The binder in this study, an antibody Fv, covers a patch of short helices and neighbouring loops on Tail protein X from Chryseobacterium sp. 7. It is a mixed surface, with arginines and acidic residues set among greasy side chains.

The target sequence, which may be one domain of the protein, is: MADTIQYITQDGERWDSISWKMYGTVREIPRLISANPQVPISERLKAGTVLVVPVLESYNLKTDKDQLPPWKQ

The starting design is: VH: QVQLQQSGAELMKPGASVKISCKATGYTLIYSYIEWVKQRPGHGLEWIGEILPLYNLTHYNEKFKGKATFTADKSSNTAYMQLSSLTSEDSAVYYCARDDLRDDRNIIYWGQGTSVTVSS VL: DIKMTQSPSSMYASLGERVTITCKASQDIKNNLNWFQQKPGKSPKTLIYRATELADGVPSRFSGSGSGQDYSLTISSLEYEDMGIYYCLQLGGLPYTFGSGTKLEIK

Structure prediction before any mutation:
């Protein structure tokens, strides 16, 4: 089974930033959202939100090597 | 059932612009990527790009940069693709598609397609 | 761009036959491959995702296999309703790219 890790948000954190930090790409936002159905979907998350972050093996990563980080787009 | 309903067929003159809509019913668009695909007889299928409506985050196939522009309207649950400066090469059937949010199921649901014909 | 080489381009098969269609990627796509069917005048229907997973509502006679660069779609026992064009789609790297298609006809 795929492993998961816990990520605790800071106030105002965004799904795209977390996807970038954890996976090196913004393309895993849907994976993060689907792993956390208990979290309301919003652009920004409250501090202290506990997220389940699936660990991806390199076989399944979708990479955005040529794309700028979310905050520079 | 998840459905992607696209706008109807378009007959366009060269040089014009057209905007194709893709409305989701039974599902909310804002947290999944919407993919756009071109199908032209004899030329196969080409991925145009995608938009994530939550952040208006777009990724374009380099071949279509400057040709296609993606937008989304969260309140109407509708994604759009605009094609500019139309030529005969743009005559095709265009599809929107999306993932099933269960697991990492990408490009599972397809719209019915929108035929664009560019005449001289 | 990742090139997808799909074969054969067309084939005839009899009802009840086992049919296999292949796609080869120009680089490792890490099982990020879908198979879909398209009938004339209809929108595509996804059959297999992530190389081996059967999509909801797809008959169990369809199966996918492969890894790395080499992938196959198999129909274990061909039915009349299986006529159409079959495509692979790689989702392992941007831009996403398609195979050229396999037209399947029943003789």
């Amino acid at each position: 089974m795929a492993d998961t890790i816990q990520y605790i948000t800071q106030d105002g954190e965004r799904w795209d930033s977390i996807s970038w930090k954890m996976y090196g790409t913004v393309r895993e936002i849907p994976r993060l959202i689907s792993a956390n159905p208990q979290v309301p979907i919003s652009e920004r998350l409250k501090a202290g939100t506990v997220l389940v972050v699936p660990v991806l093996e390199s076989y399944n990563l979708k990479t955005d090597k040529d794309q700028l980080p979310p905050w520079k787009q | 059932q998840v459905q992607l309903q696209q706008s109807g067929a378009e007959l366009m003159k060269p040089g014009a612009s057209v905007k194709i809509s893709c409305k989701a019913t039974g599902y909310t668009l804002i947290y999944s990527y919407i993919e756009w695909v071109k199908q032209r007889p004899g030329h196969g299928l080409e991925w145009i790009g995608e938009i994530l409506p939550l952040y208006n985050l777009t990724h374009y196939n380099e071949k279509f940069k400057g040709k296609a522009t993606f937008t989304a309207d969260k309140s109407s649950n509708t994604a759009y693709m605009q094609l500019s400066s139309l030529t005969s090469e743009d005559s095709a059937v265009y599809y929107c598609a999306r993932d099933d949010l269960r697991d990492d199921r990408n490009i599972i649901y397809w719209g019915q397609g929108t035929s664009v014909t560019v005449s001289s | 761009d990742i090139k997808m080489t799909q074969s054969p381009s067309s084939m005839y098969a009899s009802l009840g036959e086992r049919v296999t269609i292949t796609c080869k990627a120009s680089q490792d796509i890490k099982n990020n491959l879908n198979w879909f069917q398209q009938k004339p005048g209809k929108s595509p229907k996804t059959l297999i995702y992530r190389a081996t997973e059967l999509a909801d509502g797809v008959p169990s006679r369809f199966s996918g296999s492969g890894s790395g660069q080499d992938y196959s779609l198999t129909i274990s026992s061909l039915e009349y309703e299986d006529m159409g064009i079959y495509y692979c789609l790689q989702l392992g790297g941007l831009p996403y790219t398609f195979g050229s298609g396999t037209k399947l006809e029943i003789k």

Residues are numbered sequentially along each chain, and binder residues are labelled VH or VL. Every structure and binding outcome here is a computational prediction, not a measurement. Each variant is built on, and compared with, the best design so far, called the baseline.

We begin with VH L57V and VH N106W together. In CDR-H2, VH L57 rests against target V26, while VH N106 in CDR-H3 only grazes target K62. The variant is less likely to bind, by the model, and is dropped. No reliable pose emerges, so we cannot tell whether the shorter valine, the bulky tryptophan or both are responsible.

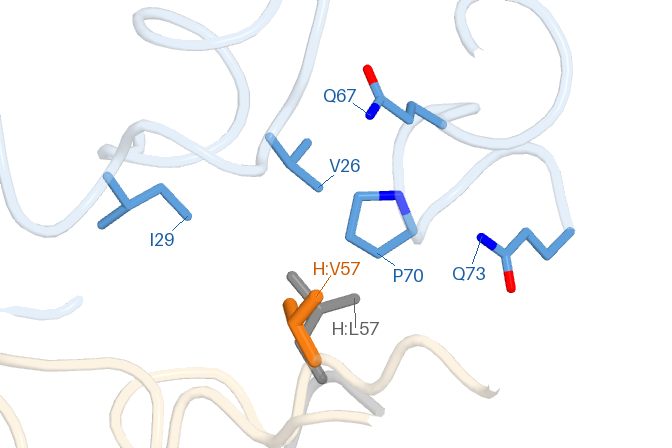
VH L57V near target V26, I29, Q67 and P70, with the old side chain in gray, the new one in orange and target residues in blue. Throughout, dashed lines are the polar contacts of just the one model drawn; only those that persist from model to model count as bonds in the text.

VL L91Y replaces a CDR-L3 leucine that just brushes target K62. The predicted effect is neutral, and the leucine stays. The tyrosine finds no lasting partner, probably because it sits too far from the target. Elsewhere, VH L57 gains contact with target P70, and VH H59 loses its hydrogen bond to target Q67.

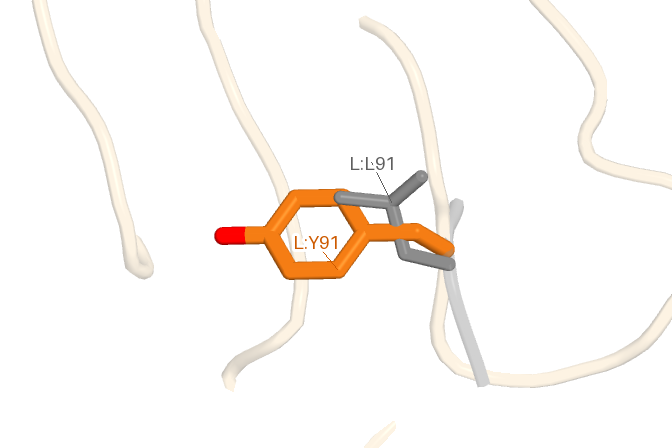
VL L91Y, with no target residue close enough to be drawn.

VH Y33W enlarges a CDR-H1 ring that lies against target R27 and P30 and hydrogen bonds to the backbone of target V26. This substitution is predicted to stabilize the complex, and it enters the baseline. The tryptophan covers target V26, R27 and P30, and bonds to the backbone of R27 instead. Its broader face plausibly suits the flat arginine group and the proline ring. VH D99 also gains salt bridges to target R27 and K62, although VH H59 and VH L101 lose hydrogen bonds.

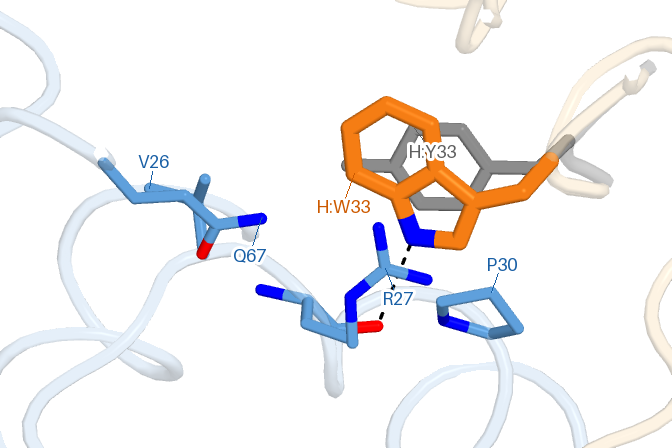
VH Y33W beside target V26, R27 and P30.

Next come VH D99S and VH D104Y, both in CDR-H3. VH D99 forms those salt bridges to target R27 and K62, and VH D104 pairs with target R31. The predicted effect is positive, and both substitutions are carried forward. The pose shifts: the serine makes no steady contact, the tyrosine lies against target R27 and E28, and the backbones of VH L101 and VH R102 hydrogen bond to target R31. VH I30 also settles against target I41. Packing and backbone bonds may be worth more here than salt bridges that compete with water, but the credit belongs to the pair.

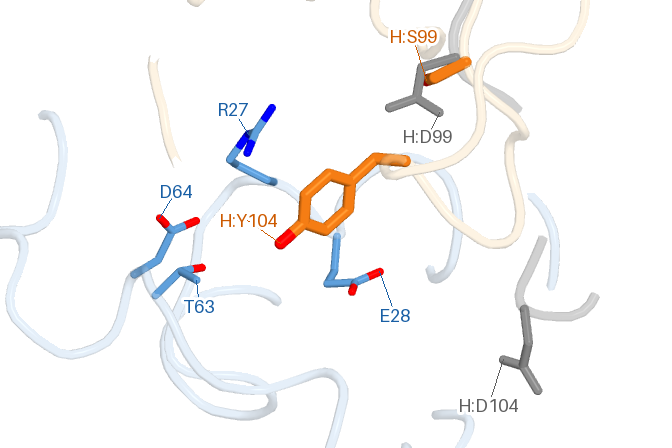
VH D104Y and VH D99S near target R27, E28, T63 and D64, with the old binder laid onto the new pose.

VH L54F alters a CDR-H2 leucine that lightly touches target W15, I33, I41, S42 and E43. The substitution is predicted to destabilize the complex, so the leucine is kept. The phenylalanine does press against target W15, I33, I41 and E43, but VH I30, L52 and L101 lose their packing on target I41, P30 and S34, respectively. The larger ring seems to make its own contacts at its neighbours' expense.

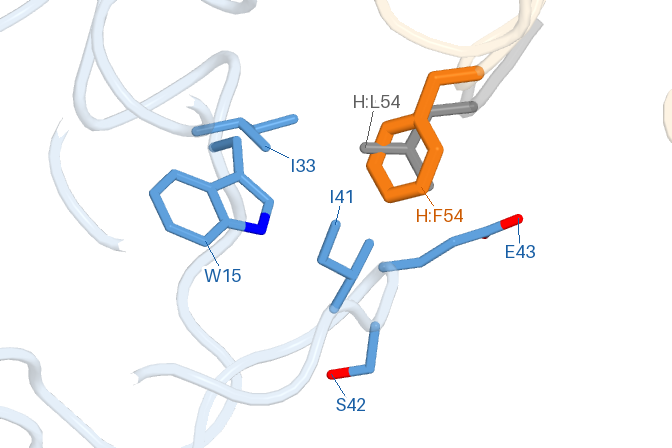
VH L54F among target W15, I33, I41, S42 and E43.

VH W33Y and VH Y104D restore two starting residues while retaining VH S99. The tryptophan they remove touches target R27 and P30, and the tyrosine touches target R27 and E28. This variant is far less likely to bind, by the model, and is discarded. VH Y33 still packs but lacks the bond to the target R27 backbone, and VH D104 pairs with target R31 again. VH L101 loses its backbone bond to that arginine, and the positive VH R105 ends up close to target R27, where repulsion is likely. The serine evidently cannot sustain the gains alone, though the cost of each reversal is not separated.

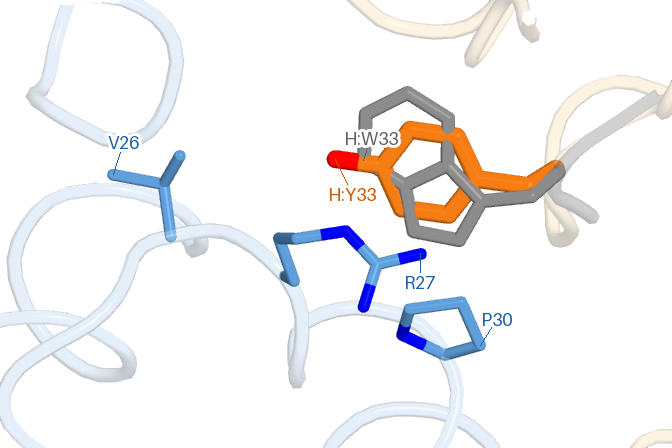
VH W33Y beside target V26, R27 and P30.

VH E50N swaps the CDR-H2 glutamate that forms a salt bridge with target R27 for a shorter, uncharged amide. The predicted effect is strongly negative, and the glutamate remains. The model finds no dependable pose. A likely explanation is that an arginine surrounded by binder rings needs a countercharge, and asparagine offers neither the charge nor the reach.

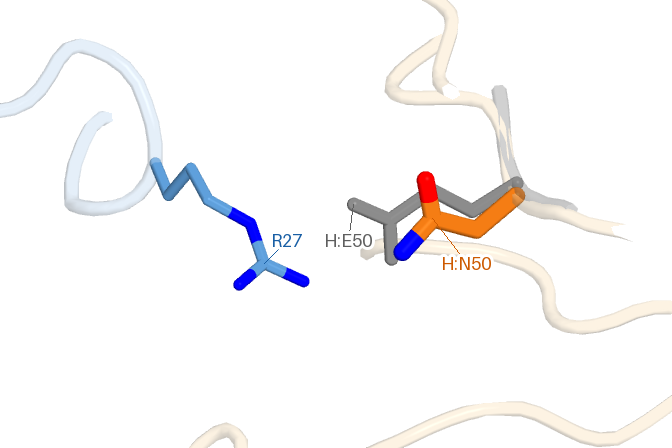
VH E50N near target R27, with the variant laid onto the earlier design's pose.

VH Y104R puts a positive side chain in place of the ring lying against target R27 and E28. The variant is predicted to destabilize the complex and is set aside. The arginine only skims target R31, and VH I30 loses target I41. With aspartate also appearing only in less favored designs, a neutral ring looks like a better match for this spot than either charge.

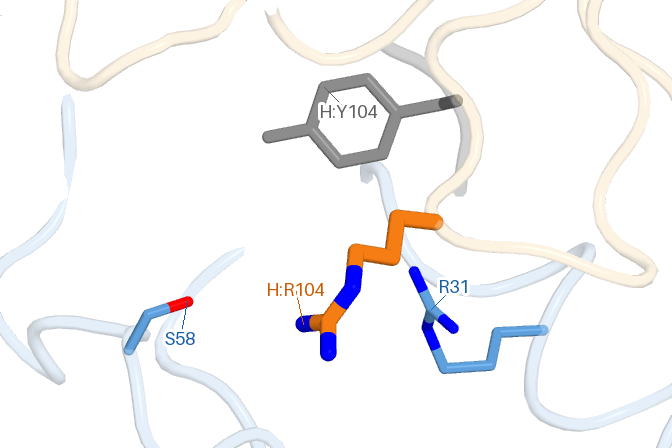
VH Y104R near target R31 and S58, with the old binder laid onto the new pose.

VH R102K changes a CDR-H3 residue whose backbone hydrogen bonds to target R31. By the model, binding is about as likely as before, and the baseline stands. Lysine makes the same bond, as we might expect when the contact runs through the main chain.

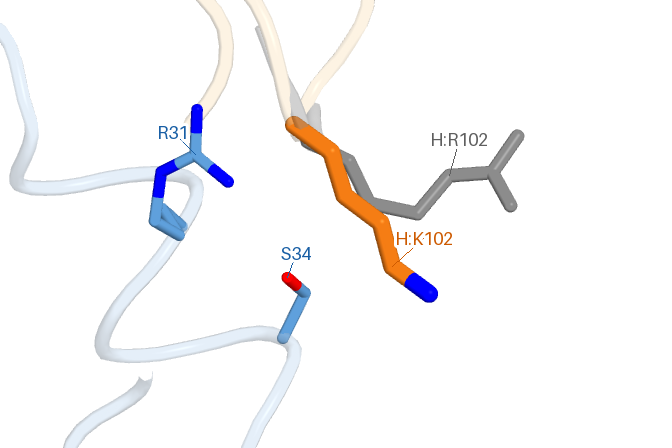
VH R102K near target R31 and S34.

VH Y55H shrinks a CDR-H2 ring that nestles among target R14, W15, D16, I29 and E43, with hydrogen bonds to the backbones of W15 and E43. The predicted effect is negative, so the tyrosine stays. Histidine bonds to target R14 and to the backbones of W15 and D16, but it no longer packs on W15 or I29 or bonds to the E43 backbone. The framework residue VH K74 also loses its salt bridge to target E43. The smaller ring probably fills this niche less well, despite its new polar contacts.

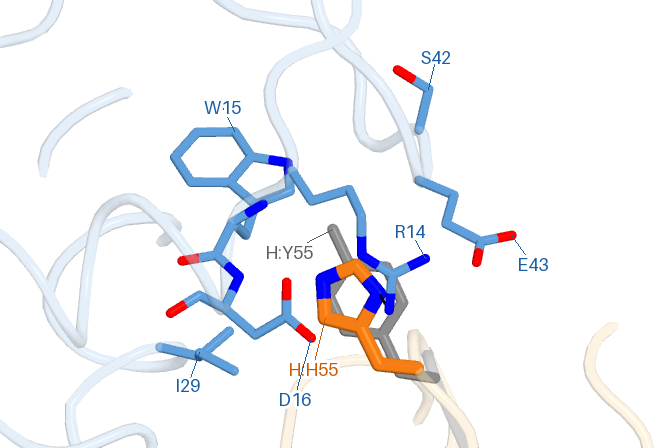
VH Y55H among target R14, W15, D16, I29 and E43.

VH Y31W enlarges a CDR-H1 side chain resting on target I33 and I41. Predicted stability is essentially unchanged, and the substitution is not adopted. The tryptophan extends to target P30 and S34, and VH Y104 gains a hydrogen bond to target Y59, but VH I30 slips off target I41. These gains and losses may simply cancel.

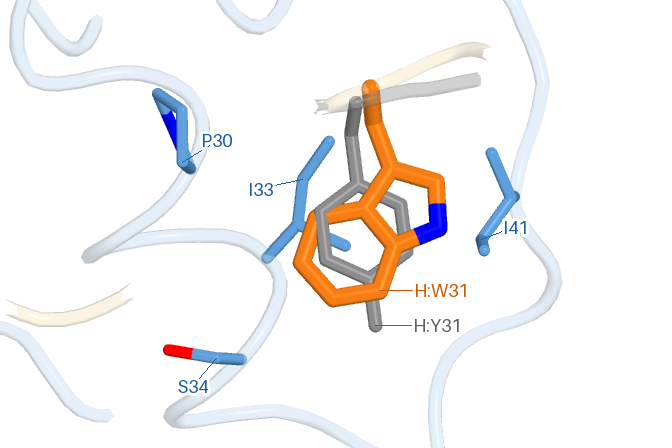
VH Y31W beside target P30, I33, S34 and I41.

VL L94T introduces a hydroxyl in CDR-L3, where the leucine has only a glancing contact with target R27. The predicted effect is negligible, leaving the baseline as it is. The threonine hydrogen bonds to target D66, but a bond at the rim of the interface may do little more than replace one to water.

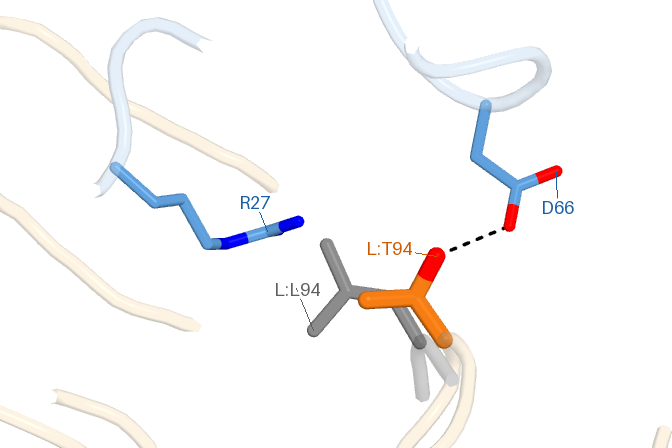
VL L94T near target R27 and D66.

VH I30A trims the CDR-H1 isoleucine that leans on target I41. The result is less likely to bind, by the model, and the isoleucine is retained. Alanine makes no steady contact, presumably because it is too short to reach this hydrophobic spot.

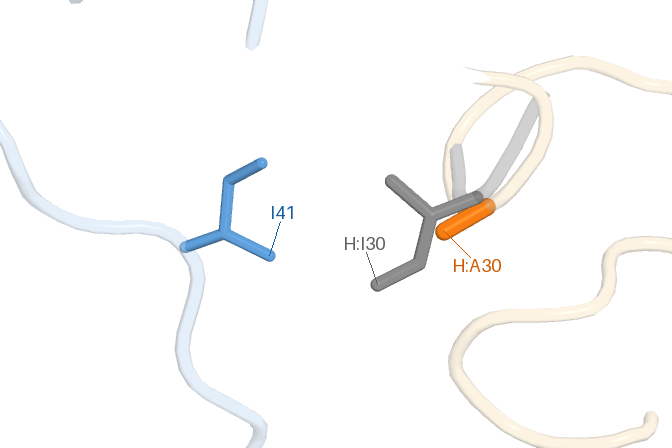
VH I30A near target I41.

VH L101N makes a CDR-H3 position polar. The leucine packs against target P30 and S34, while its backbone bonds to that of target R31. The substitution is predicted to stabilize the complex and joins the baseline. Asparagine keeps the P30 contact and the backbone bond but lets go of S34, and VH Y31 gains contact with target P30. An amide may suit this partly polar spot better, though the contacts do not clearly explain the gain.

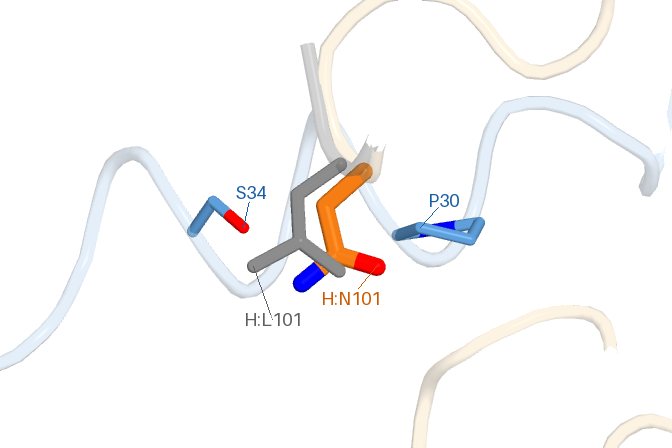
VH L101N beside target P30 and S34.

VL Y96L removes a CDR-L3 hydrogen bond to target R27. The predicted effect is neutral, and the tyrosine is kept. The leucine has no steady target contact, while VL L94 now packs against target R27. With several VH residues already holding that arginine, this bond appears dispensable.

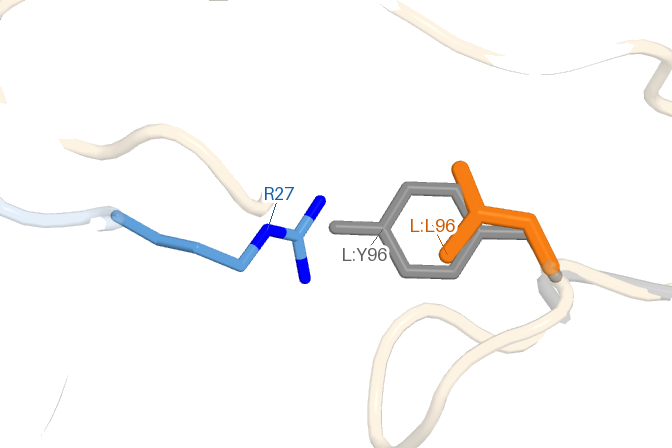
VL Y96L near target R27, with the old binder laid onto the new pose.

The best design overall carries VH Y33W, D99S, L101N and D104Y. Its interface is predicted with confidence, and by the model it is far more likely to bind than the starting design.

Its sequence is: VH: QVQLQQSGAELMKPGASVKISCKATGYTLIYSWIEWVKQRPGHGLEWIGEILPLYNLTHYNEKFKGKATFTADKSSNTAYMQLSSLTSEDSAVYYCARSDNRDYRNIIYWGQGTSVTVSS VL: DIKMTQSPSSMYASLGERVTITCKASQDIKNNLNWFQQKPGKSPKTLIYRATELADGVPSRFSGSGSGQDYSLTISSLEYEDMGIYYCLQLGGLPYTFGSGTKLEIK

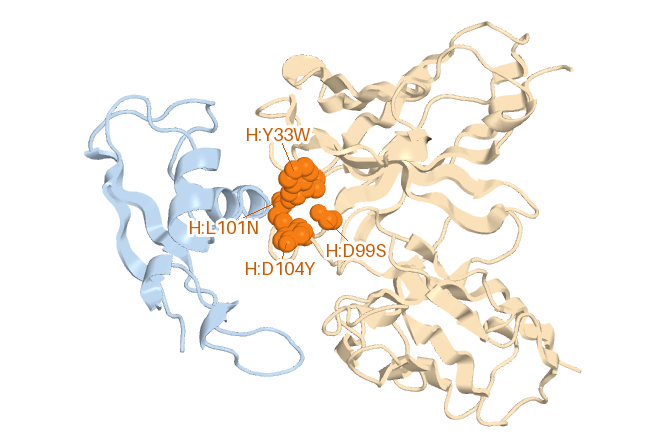
The final complex, with the target in pale blue, the binder in pale orange and the side chains that differ from the start as orange spheres.

The predictions favor a binder built around target R27, with a glutamate at VH 50 to balance its charge, a tryptophan at VH 33 spanning it and target P30, and a tyrosine at VH 104 alongside it and target E28. They favor meeting target R31 through the CDR-H3 backbone, with asparagine over leucine at VH 101, and they accept serine at VH 99 in the company of those rings. On the other side of the patch, they prefer a tyrosine at VH 55 for the niche around target W15 and E43, and a hydrophobic side chain at VH 30 long enough to reach target I41.

The changes to avoid, by the model, are neutralizing VH 50, putting a charge at VH 104, shrinking VH 30 or VH 55, and crowding VH 54 with a ring. The VL substitutions tried make little predicted difference, so it is VH that appears to carry this interface.